Mutating a helical minibinder against a DUF2383 protein

The target is a DUF2383 domain-containing protein from Alphaproteobacteria, and the sequence used here may be a single domain of it.

Target sequence: MVTTVGTETTFEKLVQNLLILEHDAIAAYDATIERLDDPGHKQRIAEFKRDHESHVAELTRMAGASGTEAPQEGDVKQYLTTGKVALASIVGDRTILKAMSTNEIETKMAYDQASRNGVATGEARAFFQKAFVDESRHKDWMDATAAA

The site is a largely hydrophobic helical stretch running from V76 to V91, with the target's E34 and R35 alongside. The starting design is a 90-residue minibinder that meets it with three helices.

Starting sequence: DDAEEFLEELEEDFEEFFEDEDIDIDDIIEQFPEFLKFIIKLYSILIALLRSGGVNPKQRRKIYKVMRELKELRRKFIKKFVKKLRKKLR

Structure prediction before any mutation:
């Protein structure tokens, strides 16, 4: 799945779309925490959710600094991100983590593209690079844990 | 059941979306293909679960039930979308 988030031609739209994407991701994290059986898995996913919340906080600050409204909710993509998790729960924790890993691909790609976008400078670019590393770490853990 | 709860929430949110009298028909035309893509993708996920093995008969029956419910929901979404378009054209 290829996302175009991160390829926007203005910084303000880039930040707004990343915020929407993060809200869609957080909805899936909430669905996952609710549905996982293993307490250790729940705890680790909650830690990763806090990374997404910190991303929302920083993106919100960036939107405010540019005089742009910060989206407070996700979009219709949340039905796919949460739906994957809900359907995977029919089988169990490993399958839920596999579903979440596919959700992380999109956020990871978006931040990779944002970090290379010409509209992103200095501090913003550094943040996008850090967020990409966060998403990569989340995905790696989900993949490794689902395989164990 | 978590999967069925999700389908109920999806149906409720979809109905609110299409029942909203203030919603712009252009927004419906833009967003409806995305709803269909999500349903198709979710259906594909259920097929993948069946093909991966490791599902017991009880889980398999539940997956089939959810697949059927998802197809019915898709049919309902298309019907409401067509009805909304016909109102716009008149």
């Amino acid at each position: 799945m290829v996302t175009t988030v991160g390829t926007e031609t203005t910084f303000e739209k880039l930040v707004q779309n990343l915020l929407i994407l993060e809200h869609d991701a957080i909805a899936a994290y909430d669905a996952t925490i609710e549905r996982l059986d293993d307490p250790g898995h729940k705890q680790r996913i909650a830690e990763f959710k806090r990374d997404h919340e910190s991303h929302v906080a920083e993106l919100t600050r960036m939107a405010g600094a540019s005089g742009t409204e910060a989206p407070q909710e996700g979009d219709v993509k949340q039905y796919l991100t949460t739906g994957k998790v809900a359907l995977a729960s029919i089988v169990g924790d490993r399958t839920i983590l596999k579903a979440m890993s596919t959700n992380e691909i999109e956020t990871k790609m978006a931040y990779d593209q944002a970090s290379r976008n010409g509209v992103a400078t200095g501090e913003a670019r550094a943040f996008f690079q850090k967020a990409f590393v966060d998403e990569s770490r989340h995905k790696d853990w989900m993949d490794a844990t689902a395989a164990a | 059941d978590d999967a069925e709860e999700f389908l109920e929430e999806l149906e409720e949110d979809f109905e609110e979306f299409f029942e909203d009298e203030d919603i712009d028909i252009d927004d419906i035309i833009e967003q409806f293909p995305e709803f269909l893509k999500f349903i198709i993708k979710l259906y594909s996920i259920l097929i993948a679960l069946l093909r991966s093995g490791g599902v017991n008969p009880k889980q398999r029956r539940k997956i089939y039930k959810v697949m059927r419910e998802l197809k019915e929901l898709r049919r309902k979404f298309i019907k409401k979308f067509v009805k909304k378009l016909r109102k716009k054209l008149r």

All structures and binding outcomes here are computed predictions, and none is measured in an experiment. Each variant is made from the template, meaning the best design so far, and is compared with it. Mutations always refer to the binder.

A3P/K62L is predicted to bind far worse than the starting design, which remains the template. Binder A3 in helix 1 and K62 in helix 3 both rest against target I90, and the variant has no reliable bound pose. Proline lacks a backbone amide hydrogen and can disturb a helix, while leucine removes a charge. Either could matter, and this pair does not separate them.

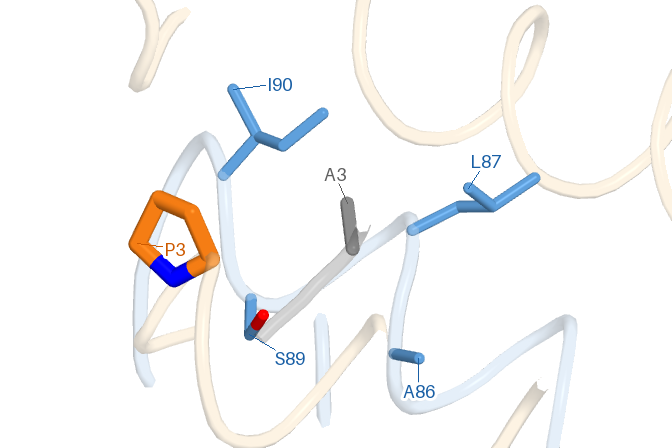
A3P overlaid on the template's pose near target A86, L87, S89 and I90, with the old side chain gray, the new one orange and target residues blue. The close-ups each come from a single predicted structure, whose polar contacts are dashed; the text goes by what most predictions agree on, which may be fewer bonds.

With E15N, predicted affinity falls sharply. Binder E15 lies in helix 1 and has no consistent contact with the target, yet the variant cannot be placed with confidence. The contacts do not explain this. Asparagine favors helices less than glutamate does, so an effect on the binder's own fold is possible.

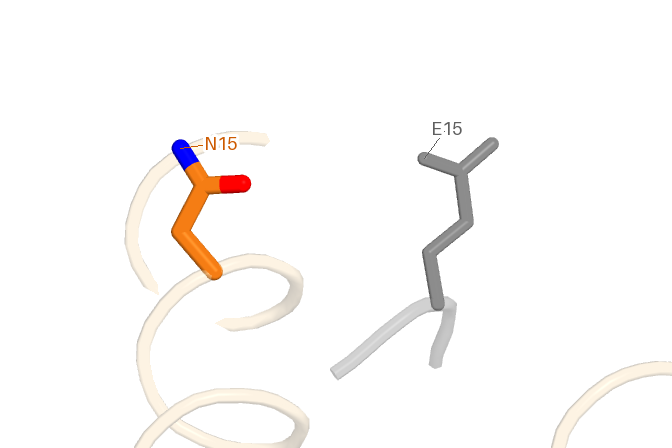
E15N overlaid on the template's pose, with no target residue near enough to draw.

F6H is predicted to diminish binding greatly. In the template, this helix 1 phenylalanine lies against target Y79, G83 and A86, where the small glycine and alanine leave room for a ring. Histidine keeps a ring but is smaller and more polar, probably a poor match for that nonpolar surface. No dependable pose emerges.

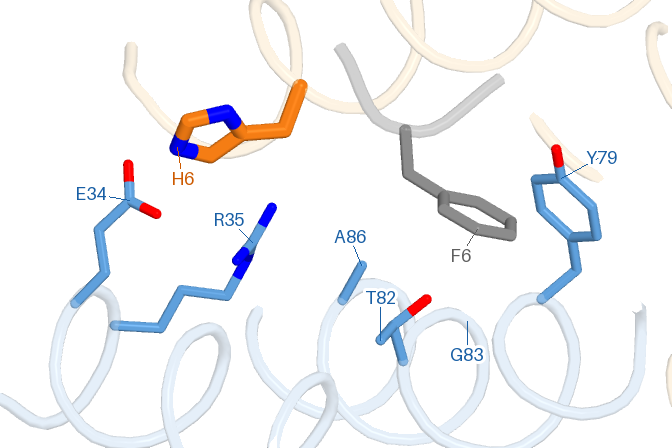
F6H superposed on the template's pose beside target Y79, T82, G83 and A86.

D2A/E34Q is predicted to bind better and becomes the template. In helix 1, the new A2 rests on target R35 just as D2 did. In helix 2, the binder's Q34 only grazes target V76, like the glutamate before it. Such similar contacts do not account for the gain. Removing two negative charges may suit a target that is acidic overall, but neither mutation can be credited alone.

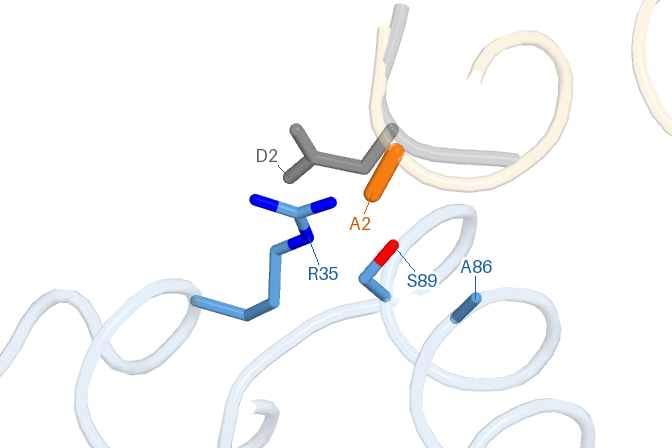
D2A with target R35, A86 and S89.

L42Q/Q59M is predicted to destabilize the complex severely, and the mutations are dropped. Binder L42, in helix 2, sits against target L80, G83 and L87, while Q59, in helix 3, hydrogen bonds to the backbone of target I90 and V91. The variant has no trustworthy pose. It puts a polar amide on a hydrophobic patch and takes one away from a backbone partner, so both changes are plausible causes.

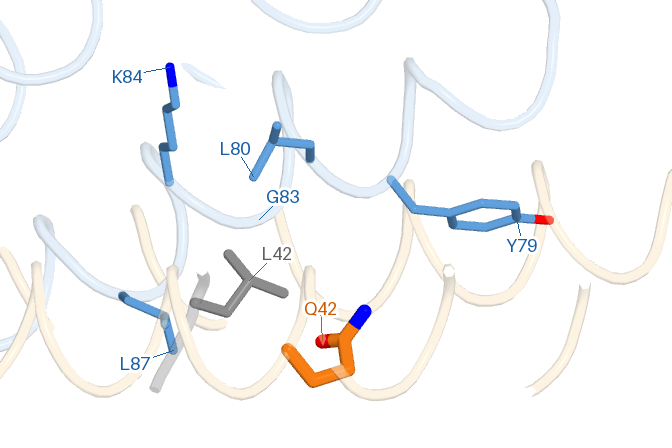
L42Q laid over the template's pose among target Y79, L80, G83, K84 and L87.

A3P, now on its own, makes predicted affinity fall steeply. The alanine touches target I90 in the template, and with proline the binder's placement becomes uncertain. Proline is often tolerated in the first turn of a helix, but here its ring may crowd the contact or alter how the helix begins. This mutation suffices for a large loss without K62L, whose own effect remains unknown.

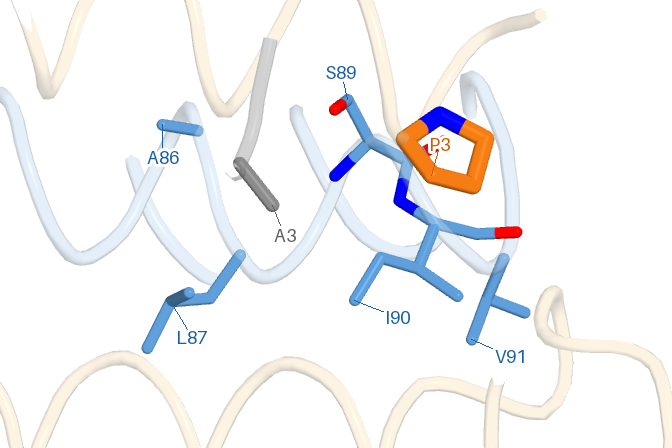
A3P superposed on the template's pose next to target A86, L87, I90 and V91.

F6H, tried on the D2A/E34Q template, is again far inferior by the score. The phenylalanine's packing against target Y79, G83 and A86 gives way to an unresolved pose. Seeing this in both backgrounds strengthens the inference that a polar ring cannot stand in for the hydrophobic one.

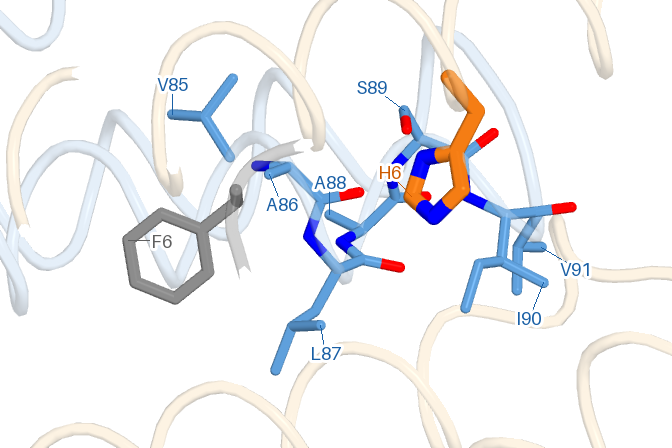
F6H overlaid on the template's pose, with target residues V85 through V91.

G54E leaves predicted affinity about where it was. Binder G54 is in a loop and makes no lasting target contact, whereas the glutamate forms a salt bridge with target K98. Binder Q34 also settles against target V76. An exposed ion pair may gain little over the same charges in water, and losing glycine's flexibility could offset it. The template keeps G54.

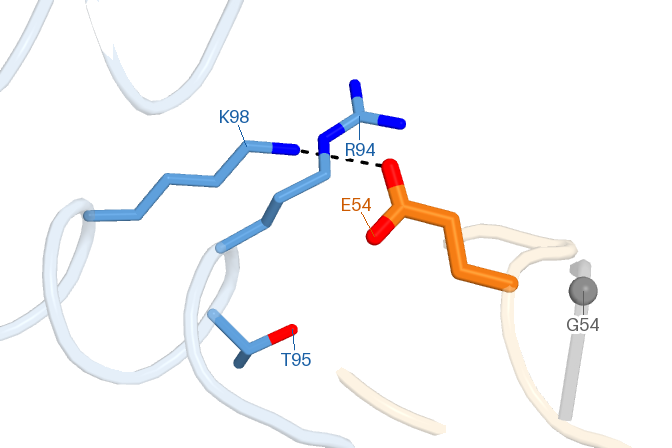
G54E near target R94, T95 and K98.

D13Y is predicted to bind about as well as the template and is not adopted. The helix 1 aspartate both hydrogen bonds to target Y79 and packs against it. Tyrosine gives up the hydrogen bond but lies against both V76 and Y79 of the target. Elsewhere, binder L49 gains a contact with target T95, and binder F35 loses its contact with Y79. The gains and losses appear to cancel.

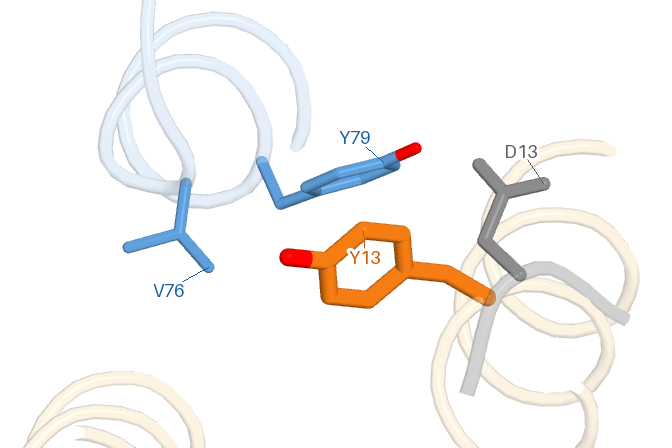
D13Y beside target V76 and Y79.

E5Q makes no clear difference to predicted binding. Binder E5, in helix 1, sits close to the target's E34, a pairing of like charges. Glutamine removes that pairing and only brushes target R35. The repulsion is probably weak, perhaps because water screens it, and E5 stays in the template.

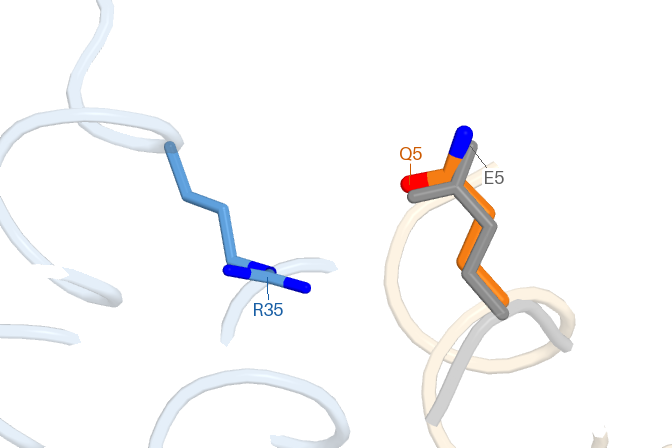
E5Q next to target R35.

For F6K, predicted affinity drops a long way. The ring that covers target Y79, G83 and A86 becomes a flexible, charged chain, and no convincing pose is found. Histidine and lysine differ in shape but are both more polar than phenylalanine, which suggests that position 6 needs a sizeable nonpolar side chain.

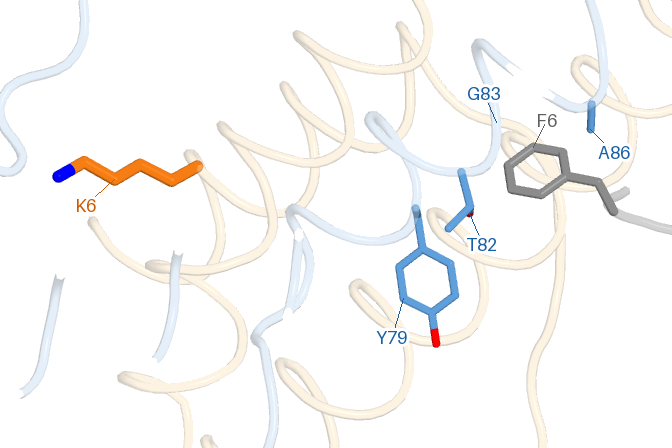
F6K laid over the template's pose near target Y79, T82, G83 and A86.

D13Y/L49E is roughly level with the template by the score, so neither mutation is kept. As before, Y13 trades the hydrogen bond to target Y79 for packing on V76 and Y79, and binder F35 loses touch with Y79. In helix 2, E49 preserves the leucine's contact with target V91 and adds a hydrogen bond to the backbone of target A88. Since D13Y alone is also neutral, L49E seems to cost little in this background. Glutamate's methylene groups may supply enough of the packing.

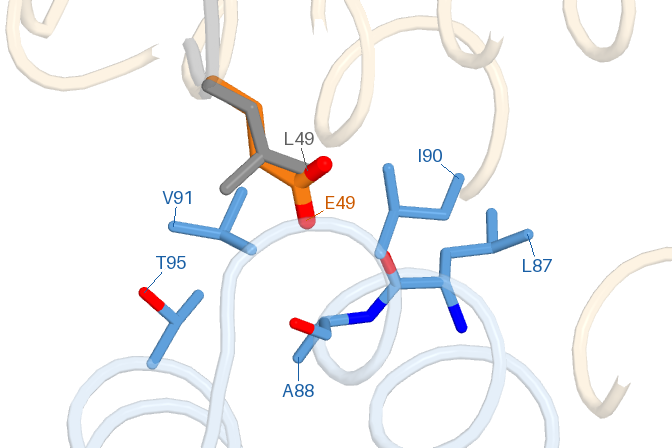
L49E among target L87, A88, I90, V91 and T95.

Q59I is predicted to bind much worse. The glutamine in helix 3 hydrogen bonds to the backbone of target I90 and V91, which isoleucine's side chain cannot do, and the variant lacks a well-defined pose. Although those target residues are hydrophobic, their backbone appears to need a polar partner. The earlier variant containing Q59M fits this reading, though it also changes L42.

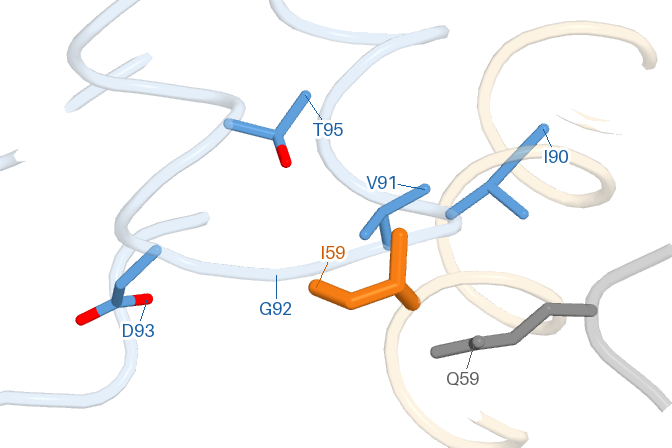
Q59I superposed on the template's pose by target I90, V91, G92, D93 and T95.

A3P/L46G is predicted to destabilize the complex strongly and is set aside. This time a pose is obtained, with P3 touching target I90 as the alanine does. In helix 2, L46 lies against target L87, and glycine loses that contact. Binder I45, L49 and V66 all pick up contacts with L87, as if closing over the gap. Glycine probably weakens both the packing and the helix, but A3P is damaging by itself, so the share due to L46G is unknown.

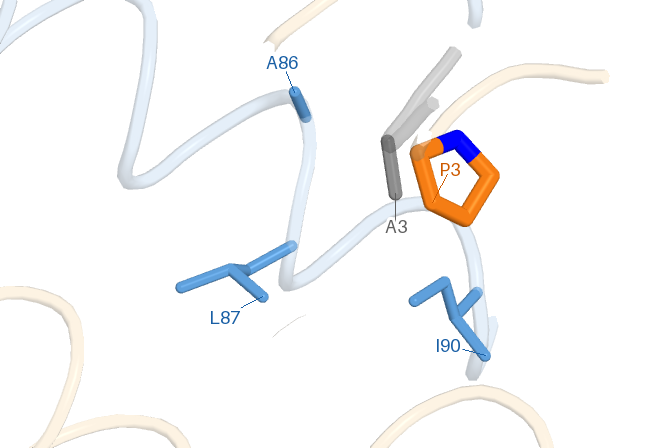
A3P with target A86, L87 and I90.

With L10F, predicted affinity holds about steady. Leucine and phenylalanine at this helix 1 position both rest on target Y79, and the variant adds a contact between binder K41 and target M1. The larger ring seems to fit while offering little that leucine does not already provide. L10 is retained.

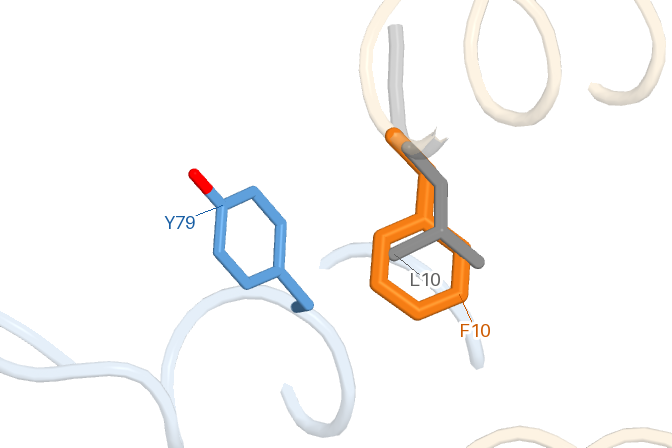
L10F against target Y79.

K41N is predicted to diminish binding markedly. Binder K41, in helix 2, packs against target L80, presumably through the hydrocarbon part of its side chain. With asparagine, the bound arrangement is no longer predicted reliably. The shorter polar residue may be unable to reach across L80, and it also gives up a positive charge and some helix propensity.

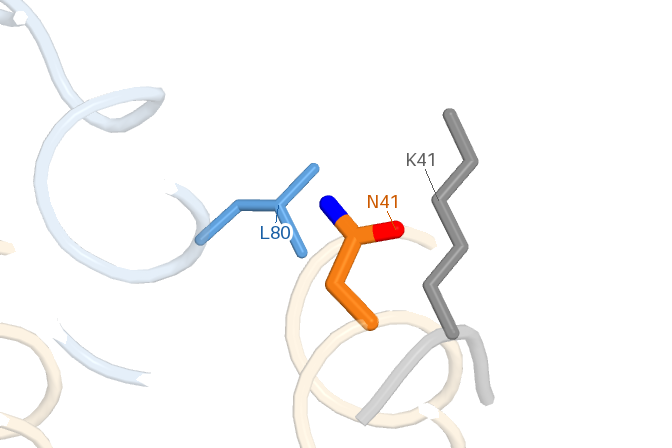
K41N overlaid on the template's pose beside target L80.

F38V is predicted to boost binding, and it joins D2A/E34Q in the template. The helix 2 phenylalanine touches target V76, K77 and L80, whereas valine touches Y79 and L80. New contacts appear across all three helices: binder F6 with target T82, Q34 with V76, and Q59 with I90. A reasonable inference is that the bulky ring holds the binder slightly off the site, and that a compact hydrophobic side chain lets it seat more closely.

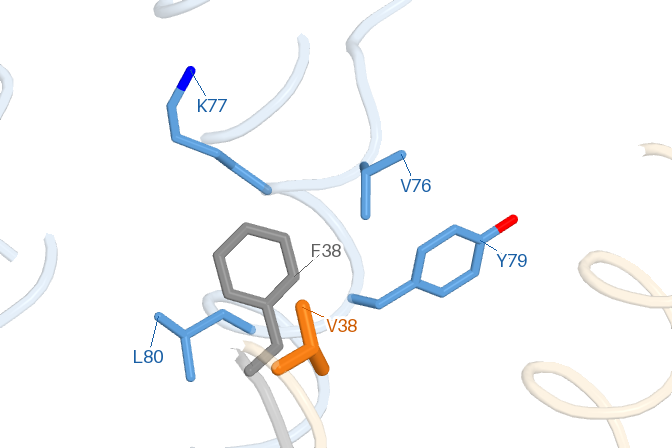
F38V with target V76, K77, Y79 and L80.

K41W/I63M is far inferior to the new template by the score and is discarded. Binder K41 lies on target L80 and I63, in helix 3, lies on target I90, but the variant's pose is too uncertain to read contacts from. Tryptophan may be too bulky beside L80, or flexible methionine may fit I90 less well than isoleucine. The two cannot be told apart here, although both variants that replace K41 fare badly.

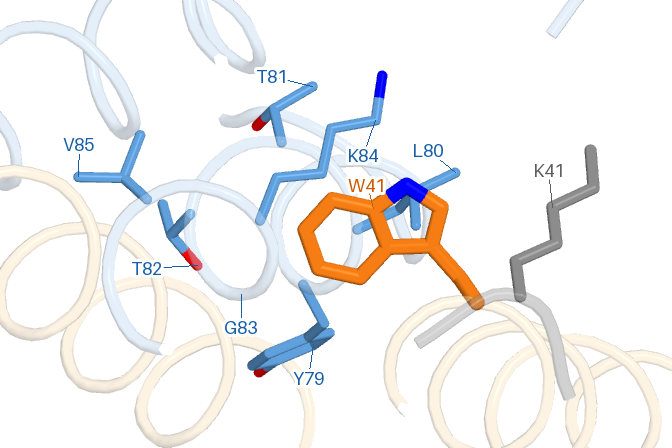
K41W laid over the template's pose along target residues Y79 to V85.

A3L/L10A is predicted to bind considerably worse, leaving the template unchanged. In helix 1, L3 extends the alanine's contact with target I90 to A86 and L87, and A10 still touches target Y79 with a much smaller side chain. Binder A2 gains a backbone hydrogen bond to target R35 and I45 reaches target L87, but Q59 loses its hydrogen bond to the backbone of target V91. The added contacts evidently do not compensate. Leucine may wedge the binder out of position, or alanine may leave Y79 poorly covered, and neither mutation is tested alone.

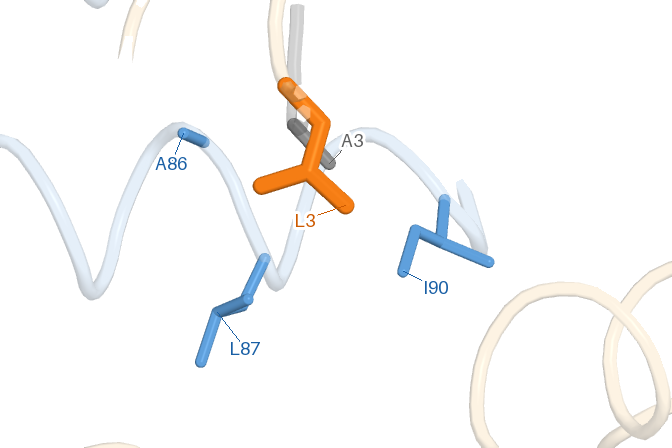
A3L against target A86, L87 and I90.

The best design overall carries D2A/E34Q/F38V. It is predicted to bind far better than the starting design, and its interface is modelled with confidence.

Final sequence: DAAEEFLEELEEDFEEFFEDEDIDIDDIIEQFPQFLKVIIKLYSILIALLRSGGVNPKQRRKIYKVMRELKELRRKFIKKFVKKLRKKLR

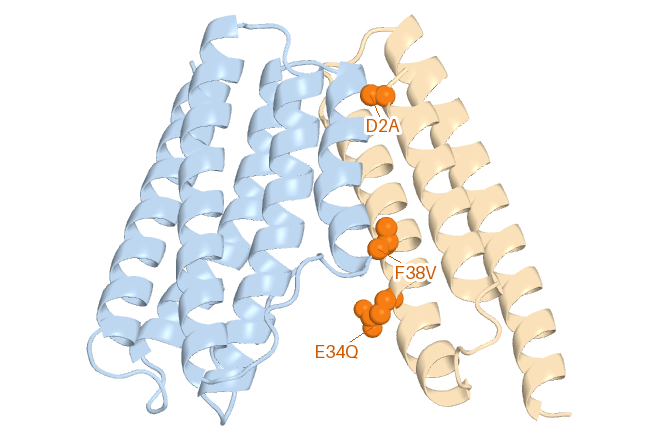
The whole final complex, with the target pale blue, the binder pale orange and the side chains that differ from the start as orange spheres.

The predictions favor a binder that covers the target's helical face from V76 to V91 with closely fitted nonpolar side chains. In helix 1, that means phenylalanine at position 6 over target Y79, T82, G83 and A86, leucine or phenylalanine at 10 against Y79, and alanine at 3 against I90. In helix 2, compact valine is preferred to phenylalanine at 38, where it meets Y79 and L80, and long-chained lysine is favored at 41 beside L80. Binder L42, L46 and I63 cover target L80, L87 and I90 and are best retained, though they are changed only in pairs. The polar contact most worth preserving appears to be that of binder Q59 with the backbone of target I90 and V91.

Around this core, the predictions favor A2 and Q34 together over the original acidic pair. They are largely indifferent to the mutations tried at binder positions 5, 13, 49 and 54, even those that add a salt bridge or relieve a like-charge pairing. They argue against proline at 3, histidine or lysine at 6, asparagine at 41 and isoleucine at 59. Asparagine at 15 is also to be avoided, a reminder that a position with no target contact is not necessarily free to change.